Biochemist: The target is RNA polymerase subunit sigma-70 from Bacteroidota, possibly just one domain: MYRLNKQKLIIVKKEESFNEIIKENSNRIMRICSYYSSGNSNTDDLYQEVLINIWKSLEKFRGESAISTWIYRVAVNTCLTHSAKTGKYYSLMINATPEIFNVLTDDEHTKSIQKEEKFEALSTELNLLSVIDKALISLVIEGLSTKEISDVIGITEPNVRTKICRIKSDLRKKLI

The starting minibinder is: SVLWKYFLVAILAFLALPDPDDDEDEEEERRKFLERLKKILEEIKEDYPEEAEEIYEILEEIMQ

Predicted structure:
């Protein structure tokens, strides 16, 4: 009896913390998931997987980093692992071809042949980025500093700066 | 998806923004990119007015 009541109190407190975290971070989590899903229908699946992993990891968060940095780490790792499970990052984990995604994500309700070509080209080049490069650019867009990105990705700040510089140059030359 | 389009717009804006740490070659790449971006925006603004407007607003800050 006493053990069951104590476990119920622990679970209630965890649920309250989880709900607060999700309430304050749901838009951030959804944005990250959408970047990795390239806006297709997988976004909701990724979002739910991130929530599960936040729940599993909640007791391990020790406050050594900002809660938002921890959320980005969980979300990025979840998206990378989920892609590997679906085979789109199978052993190669290097490339997702735009033609494959375009065929699989065809949405006849939103298409304009000529104008969609311009945005599809941009989306194509972004999907050709390596997994790490896509993670870096998404975190830059989220407004993270090089130190925060270093903490999320696990590479040095000088390495973050070098990769961002290369990504900018590559995209400027290839886009549009 | 709306979120994906905002991500694409944010990337274009990021590529168009000057960076004080860029060297002269990187700044020239940025200027060439900005010229191409302006041409594309004029071509698509009739059919993608919301996306084009968001990019134009960001470009106004860049162009002074």
């Amino acid at each position: 009896m006493y053990r069951l009541n104590k476990q119920k109190l622990i679970i209630v407190k965890k649920e309250e913390s989880f709900n607060e975290i999700i309430k304050e971070n749901s838009n951030r989590i959804m944005r990250i998931c959408s970047y990795y899903s390239s806006g297709n229908s997988n976004t909701d699946d990724l979002y739910q997987e991130v929530l599960i992993n936040i729940w599993k990891s909640l007791e391990k968060f020790r406050g050594e980093s900002a809660i938002s940095t921890w959320i980005y780490r969980v979300a990025v790792n979840t998206c990378l692992t989920h892609s590997a499970k679906t085979g789109k990052y199978y052993s190669l984990m290097i490339n997702a071809t735009p033609e494959i995604f375009n065929v699989l994500t065809d949405d006849e309700h939103t298409k304009s042949i000529q104008k969609e070509e311009k945005f599809e080209a941009l989306s194509t080049e972004l999907n050709l980025l390596s997994v790490i490069d896509k993670a870096l650019i998404s975190l830059v867009i989220e407004g993270l500093s090089t130190k925060e990105i270093s903490d999320v990705i696990g590479i040095t700040e000088p390495n973050v700066r070098t990769k961002i510089c290369r990504i900018k140059s590559d995209l400027r030359k290839k886009l549009i | 998806s709306v979120l994906w389009k905002y991500f694409l717009v944010a990337i274009l804006a990021f590529l168009a923004l000057p960076d004080p740490d860029d060297d002269e070659d990187e700044e020239e790449e940025r200027r060439k990119f900005l010229e191409r971006l302006k041409k594309i925006l004029e071509e698509i603004k009739e059919d993608y007015p919301e996306e084009a407007e968001e990019i134009y607003e960001i470009l106004e800050e860049i162009m002074q």

How does it sit?

Structural biologist: Binder helix 1 lays W4, F7, L8, I11, F14 and L15 against a largely hydrophobic target surface including Y35, L122, L126, I137 and I141. The following loop and helix 2 meet target K168, R172 and I176. All structures and outcomes here are predictions, untested by experiment.

Biochemist: Suppose the binder takes A10→L/L12→G. Is that a predicted upgrade?

Structural biologist: No, a large downgrade, with no reliable pose. A10 rested against target I141, and L12 against target L122. Glycine removes a hydrophobic side chain and may loosen the helix, though leucine could contribute too.

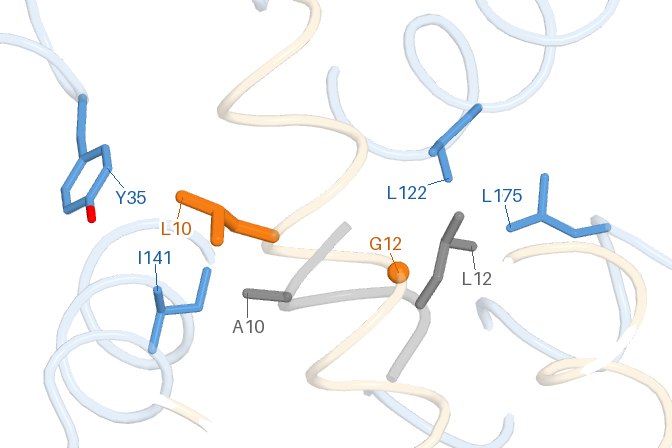
A10→L/L12→G near target L122 and I141, with old side chains gray, new ones orange and target residues blue. Here and below, any dashes link polar atoms that lie close in one sampled model; some don't hold up in repeat predictions, and the text doesn't count them.

Biochemist: Is predicted binding stronger or weaker with K5→L/I11→T/K32→E?

Structural biologist: Stronger, so this becomes the baseline. T11 keeps target L126 but gives up I137 and I141, while binder F7 gains target I137. The smaller threonine may let its neighbors settle. Positions 5 and 32 have no steady contact before or after, and no edit can be credited alone.

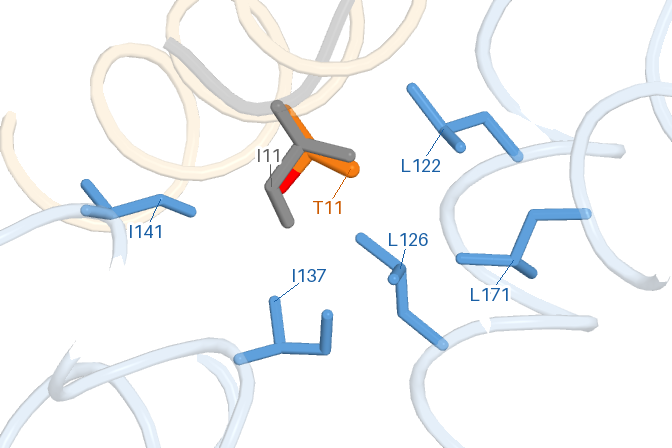
I11→T beside target L126, I137 and I141.

Biochemist: Claim: F7→H/L15→Q is predicted to beat the baseline. Agree?

Structural biologist: Disagree; it fares far worse, without a dependable placement. F7 lay among target Y35, L126, I137 and I141, and L15 against target K168, L171 and R172. Polar replacements probably suit that greasy surface poorly.

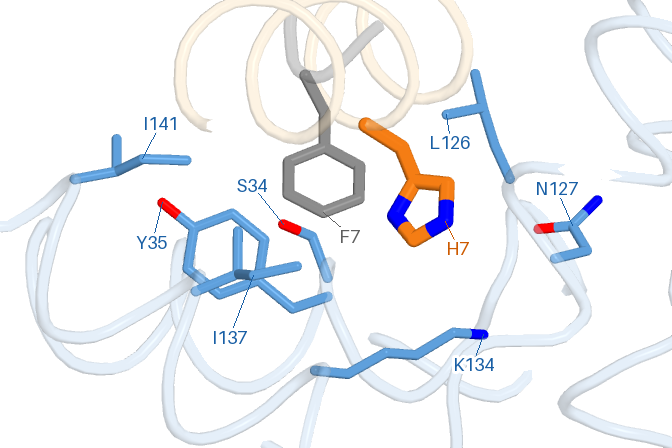
F7→H among target Y35, L126, I137 and I141.

Biochemist: Consider E29→D/I44→P/E51→S. Does it raise, lower or preserve predicted binding?

Structural biologist: Lowers it sharply, leaving the pose uncertain. E29 bonded to target S169 and K173, I44 touched target F119, and E51 paired with target K115. Aspartate shortens the reach, serine drops the charge, and proline probably disrupts helix 2.

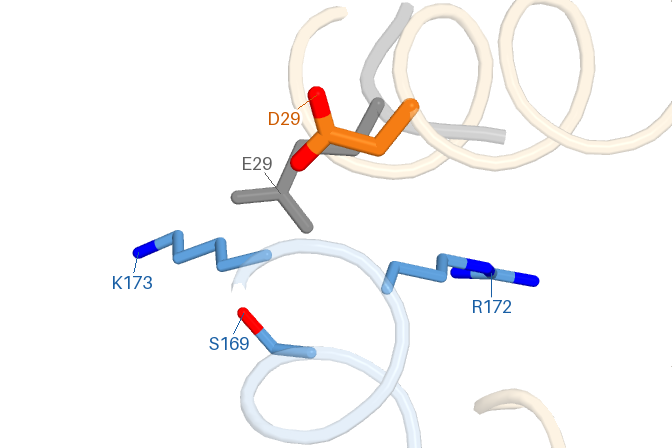
E29→D near target S169, R172 and K173, overlaid on the baseline pose.

Biochemist: Would L12→F/L15→F be an upgrade in the predictions?

Structural biologist: No, a steep downgrade, and no convincing complex emerges. L12 fitted against target F119 and L122, and L15 against target L171. The rings are still hydrophobic, so bulk or shape may be the trouble.

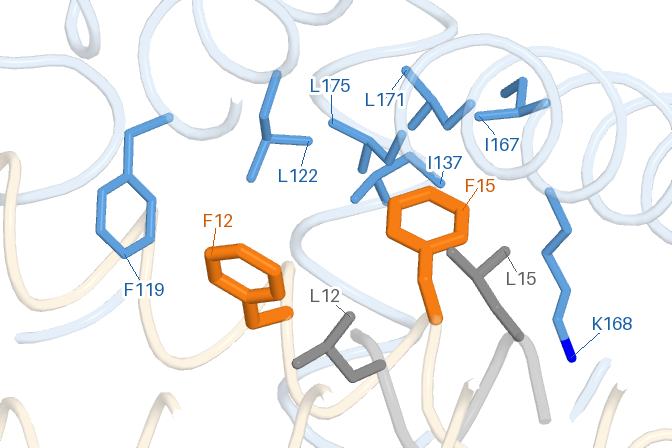
L12→F/L15→F near target F119, L122 and L171.

Biochemist: Stronger or weaker predicted binding for L8→E/L15→K/E51→Q?

Structural biologist: Much weaker, with no settled position. L8 touched target L122 and S123, where a buried charge is probably costly. K15 would bring positive charge beside target K168 and R172, and Q51 cannot keep the salt bridge to target K115.

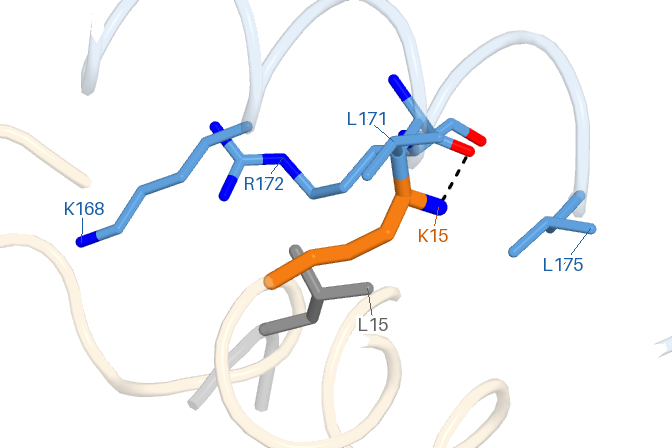
L15→K near target K168, L171 and R172.

Biochemist: Say I claim R36→H/L37→V improves predicted binding.

Structural biologist: I disagree; it comes out worse. R36 touched target I176 and hydrogen-bonded to target R172's backbone; histidine bonds to target L175's backbone instead. Shortening L37 also loses I176, so less coverage of that isoleucine may matter.

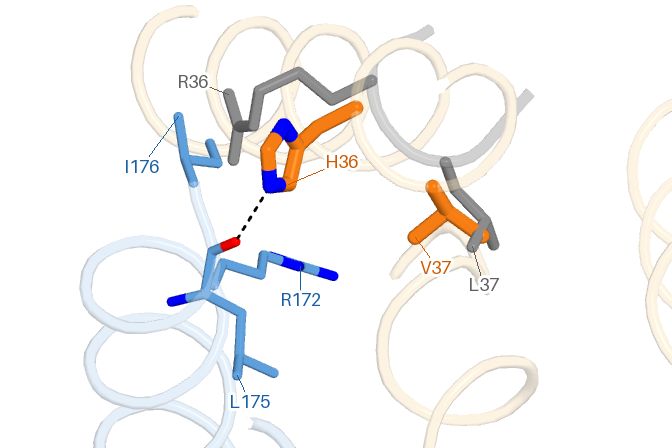
R36→H/L37→V beside target R172, L175 and I176.

Biochemist: What does D19→R/I44→L do to predicted binding?

Structural biologist: Lowers it greatly, and the docking becomes unreliable. D19 formed a salt bridge with target K168, which arginine could repel. Leucine also changes the shape that met target F119, so the cause is unresolved.

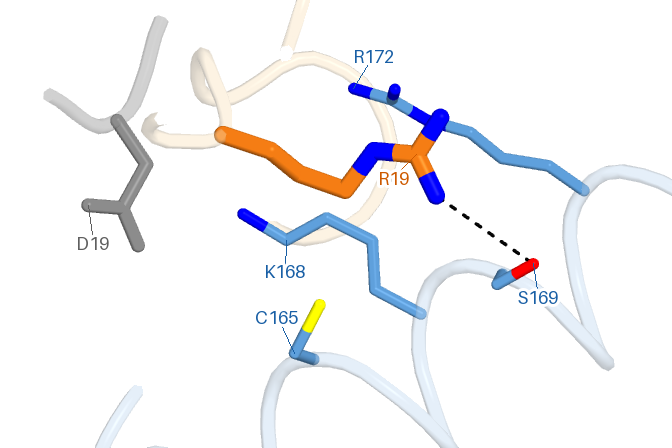
D19→R near target K168 and R172.

Biochemist: Suppose we swap in A10→Y/E26→I/F33→D. A predicted upgrade?

Structural biologist: More of a wash, so the baseline stays. Y10 keeps target I141 and adds Y35. D33 trades nonpolar contact with target R172 and I176 for a salt bridge to R172, while position 26 loses only glancing contacts. The pose shifts and binder L3 leaves target M30 and S34, perhaps offsetting the gains.

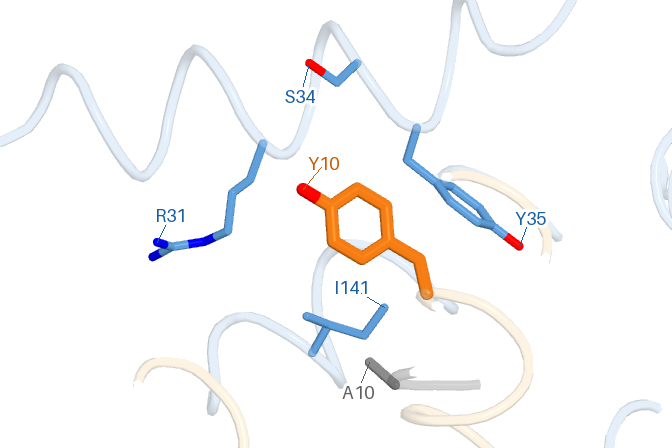
A10→Y beside target Y35 and I141.

Biochemist: Pick the word for A10→R/F33→K/L37→M in the predictions: stronger or weaker?

Structural biologist: Weaker by far, with no trustworthy pose. Arginine puts charge where alanine met target I141, and lysine faces target R172, both plausibly unfavorable. Methionine replaces the leucine that touched target I176.

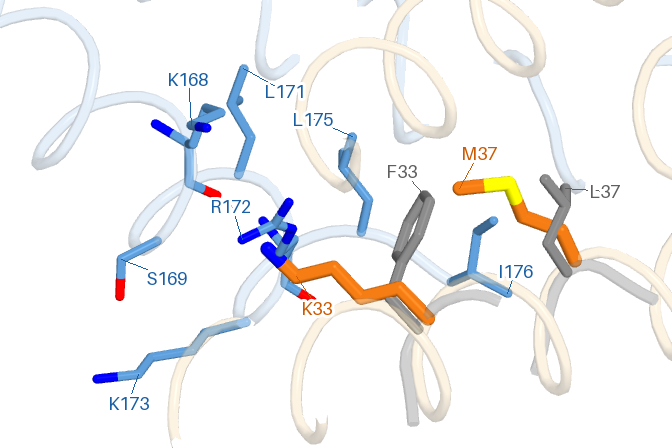
F33→K/L37→M near target R172 and I176, overlaid on the baseline pose.

Biochemist: Claim: L15→F/L37→Q/I55→M is a better predicted binder. Agree?

Structural biologist: Disagree; it is far worse and cannot be placed reliably. Phenylalanine again may crowd the site by target L171. But glutamine also makes the contact with target I176 polar, and methionine replaces an isoleucine touching target F119.

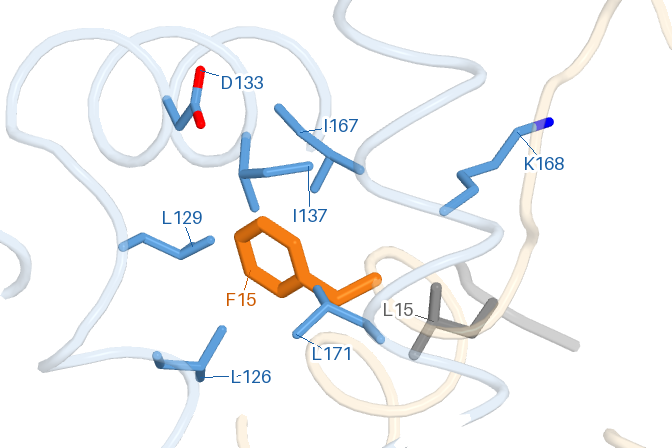
L15→F near target I167, K168 and L171, overlaid on the baseline pose.

Biochemist: Consider S1→Y/T11→V/D19→E. Is predicted binding raised, lowered or preserved?

Structural biologist: Lowered severely, with no clear binding mode. S1 only grazed target G39, T11 touched target L126, and D19 paired with target K168. Valine matches threonine's size and glutamate keeps the charge, so these contacts don't explain the drop.

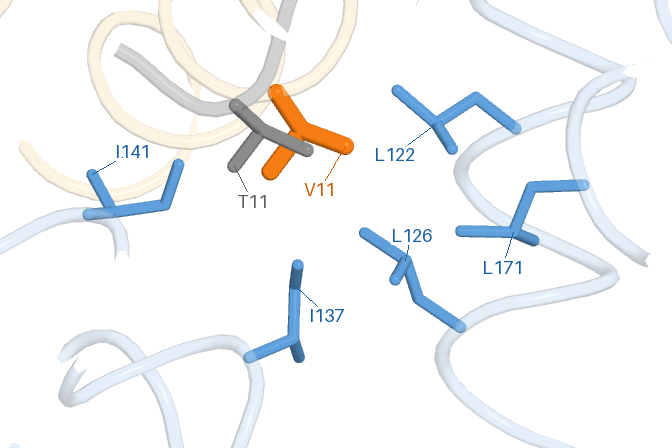
T11→V near target L122, L126 and I137.

Biochemist: Would S1→T/F7→L/L15→V count as a predicted upgrade?

Structural biologist: No, a downgrade, with a shifted pose. T1 has no steady contact. L7 keeps target Y35 but exchanges L126, I137 and I141 for S34 and S38. V15 keeps target L171 and R172 but loses K168. The smaller side chains probably fill the hydrophobic surface less well.

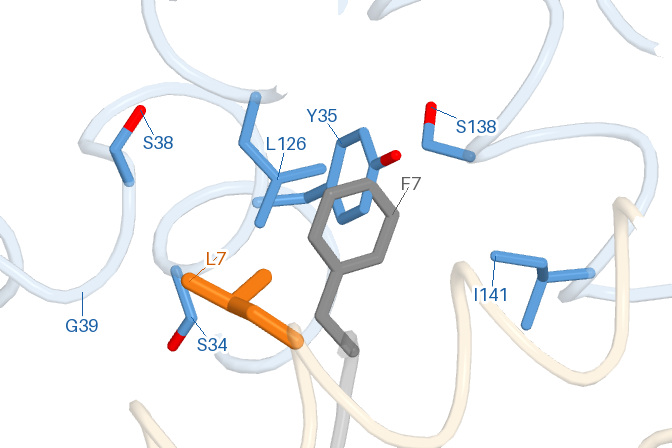
F7→L near target S34, Y35, S38 and I141.

Biochemist: Stronger or weaker for W4→Y/F33→I, as modelled?

Structural biologist: Stronger, and both edits carry forward. Y4 loses target Y35 but keeps S38, G39 and the hydrogen bond to S123. I33 retains target R172 and I176. Binder L5 and L8 gain target F119, and binder Y6 gains target I141, suggesting helix 1 seats better.

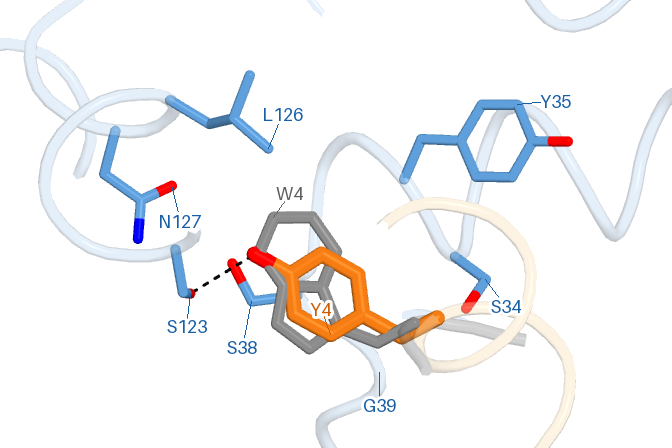
W4→Y near target Y35, S38, G39 and S123.

Biochemist: Agree or disagree: E29→R/R36→L/Y48→M improves predicted binding?

Structural biologist: Agree, and it becomes the baseline. L36 keeps touching target K118 without arginine's nearby positive charge, plausibly easing repulsion. R29 extends from target I176 to R172 and K173, despite their like charges. Position 48 loses only a faint touch of target E116. Binder L5 and L8 also reach target I100 and F101, respectively.

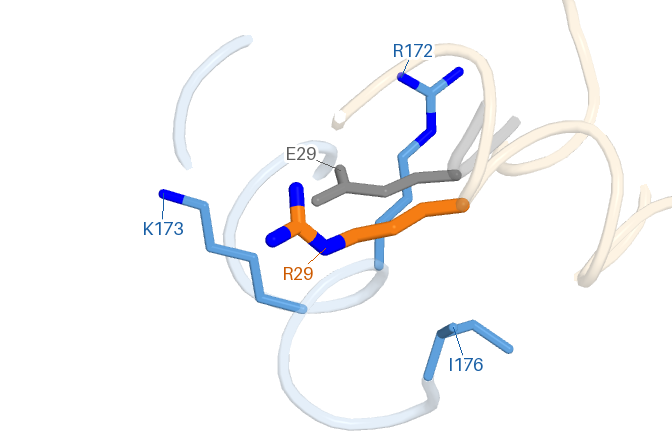
E29→R beside target R172, K173 and I176.

Biochemist: Consider Y4→F/L17→M/D47→A. Which way does predicted binding move?

Structural biologist: Far down. F4 keeps target S38 and gains F101, but loses G39, P98 and the hydrogen bonds to S34 and S123. The missing hydroxyl is a suspect. However, M17 also loses a backbone hydrogen bond to target K168, keeping the one to R172. Position 47 stays peripheral.

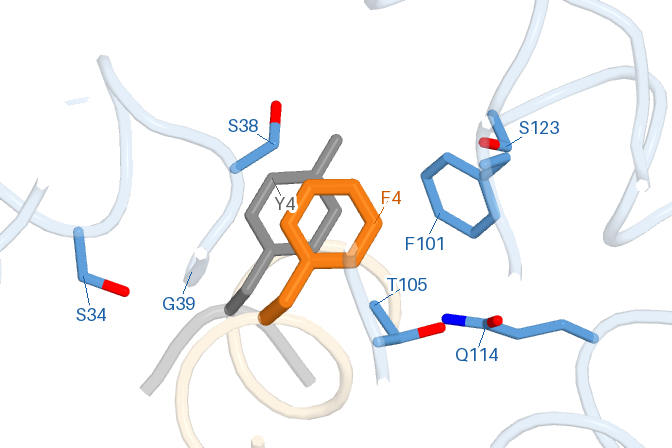
Y4→F near target S34, S38, F101 and S123.

Biochemist: Suppose the binder gets L5→K/Y6→F/L36→R. A predicted upgrade?

Structural biologist: No, a downgrade. K5 keeps target F119 but loses I100, while F6 preserves tyrosine's contacts with target Y35 and I141. R36 leaves target K118 to bond with L175's backbone. This fits a preference for leucine at 5 or 36, without isolating either.

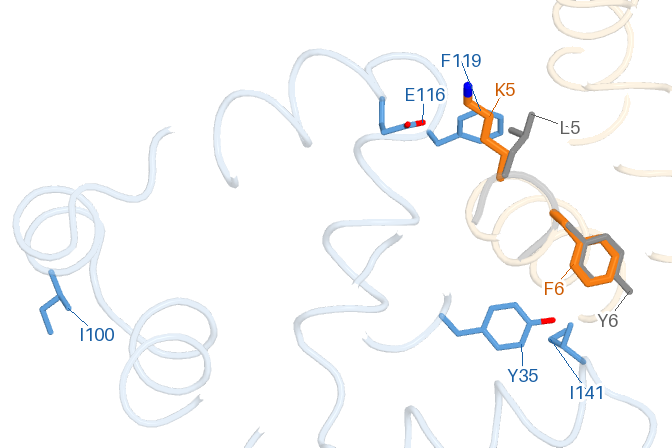
L5→K/Y6→F near target Y35, I100, F119 and I141.

Biochemist: Which design is best overall?

Structural biologist: The one combining K5→L/I11→T/K32→E, W4→Y/F33→I and E29→R/R36→L/Y48→M. It is predicted to bind far better than the start, with a confidently modelled interface.

Its sequence is: SVLYLYFLVATLAFLALPDPDDDEDEEERRREILELLKKILEEIKEDMPEEAEEIYEILEEIMQ

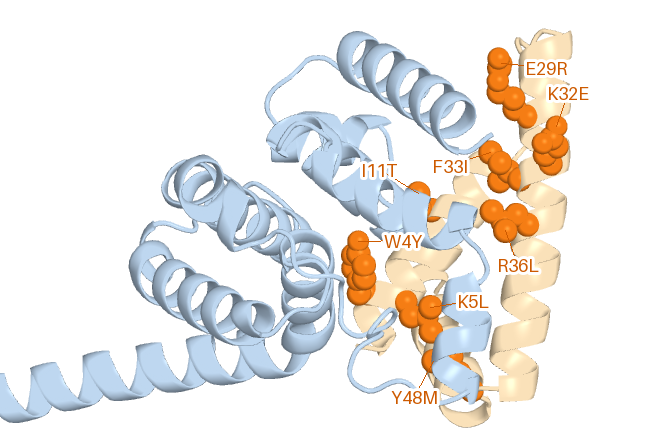
The whole final complex, with the target pale blue, the binder pale orange and side chains changed from the start as orange spheres.

Biochemist: So what does this target want from a binder?

Structural biologist: The predictions favor a mostly hydrophobic helix 1 with closely matched shapes, though edits came in groups, so individual preferences are inferences. Binder F7 covers target Y35, L126 and I141, while L5, L8 and L12 gather around target F119. Binder F14 meets target I137 and V140, and L15 meets target L171; every variant replacing that leucine fares worse. Threonine suits position 11, and tyrosine at 4 offers a ring plus a hydrogen bond to target S123.

Beyond that helix, they favor binder I33 against target R172 and I176, an uncharged L36 beside target K118, and acidic D22 and E26 pairing with target R172. Avoid glycine or proline within the contacting helices, polar or charged replacements at binder 7, 8 and 15, and extra bulk at 15. Positive charge at 19, 33 or 36 is also suspect, although R29 shows that the predictions can accommodate it near the target's basic patch.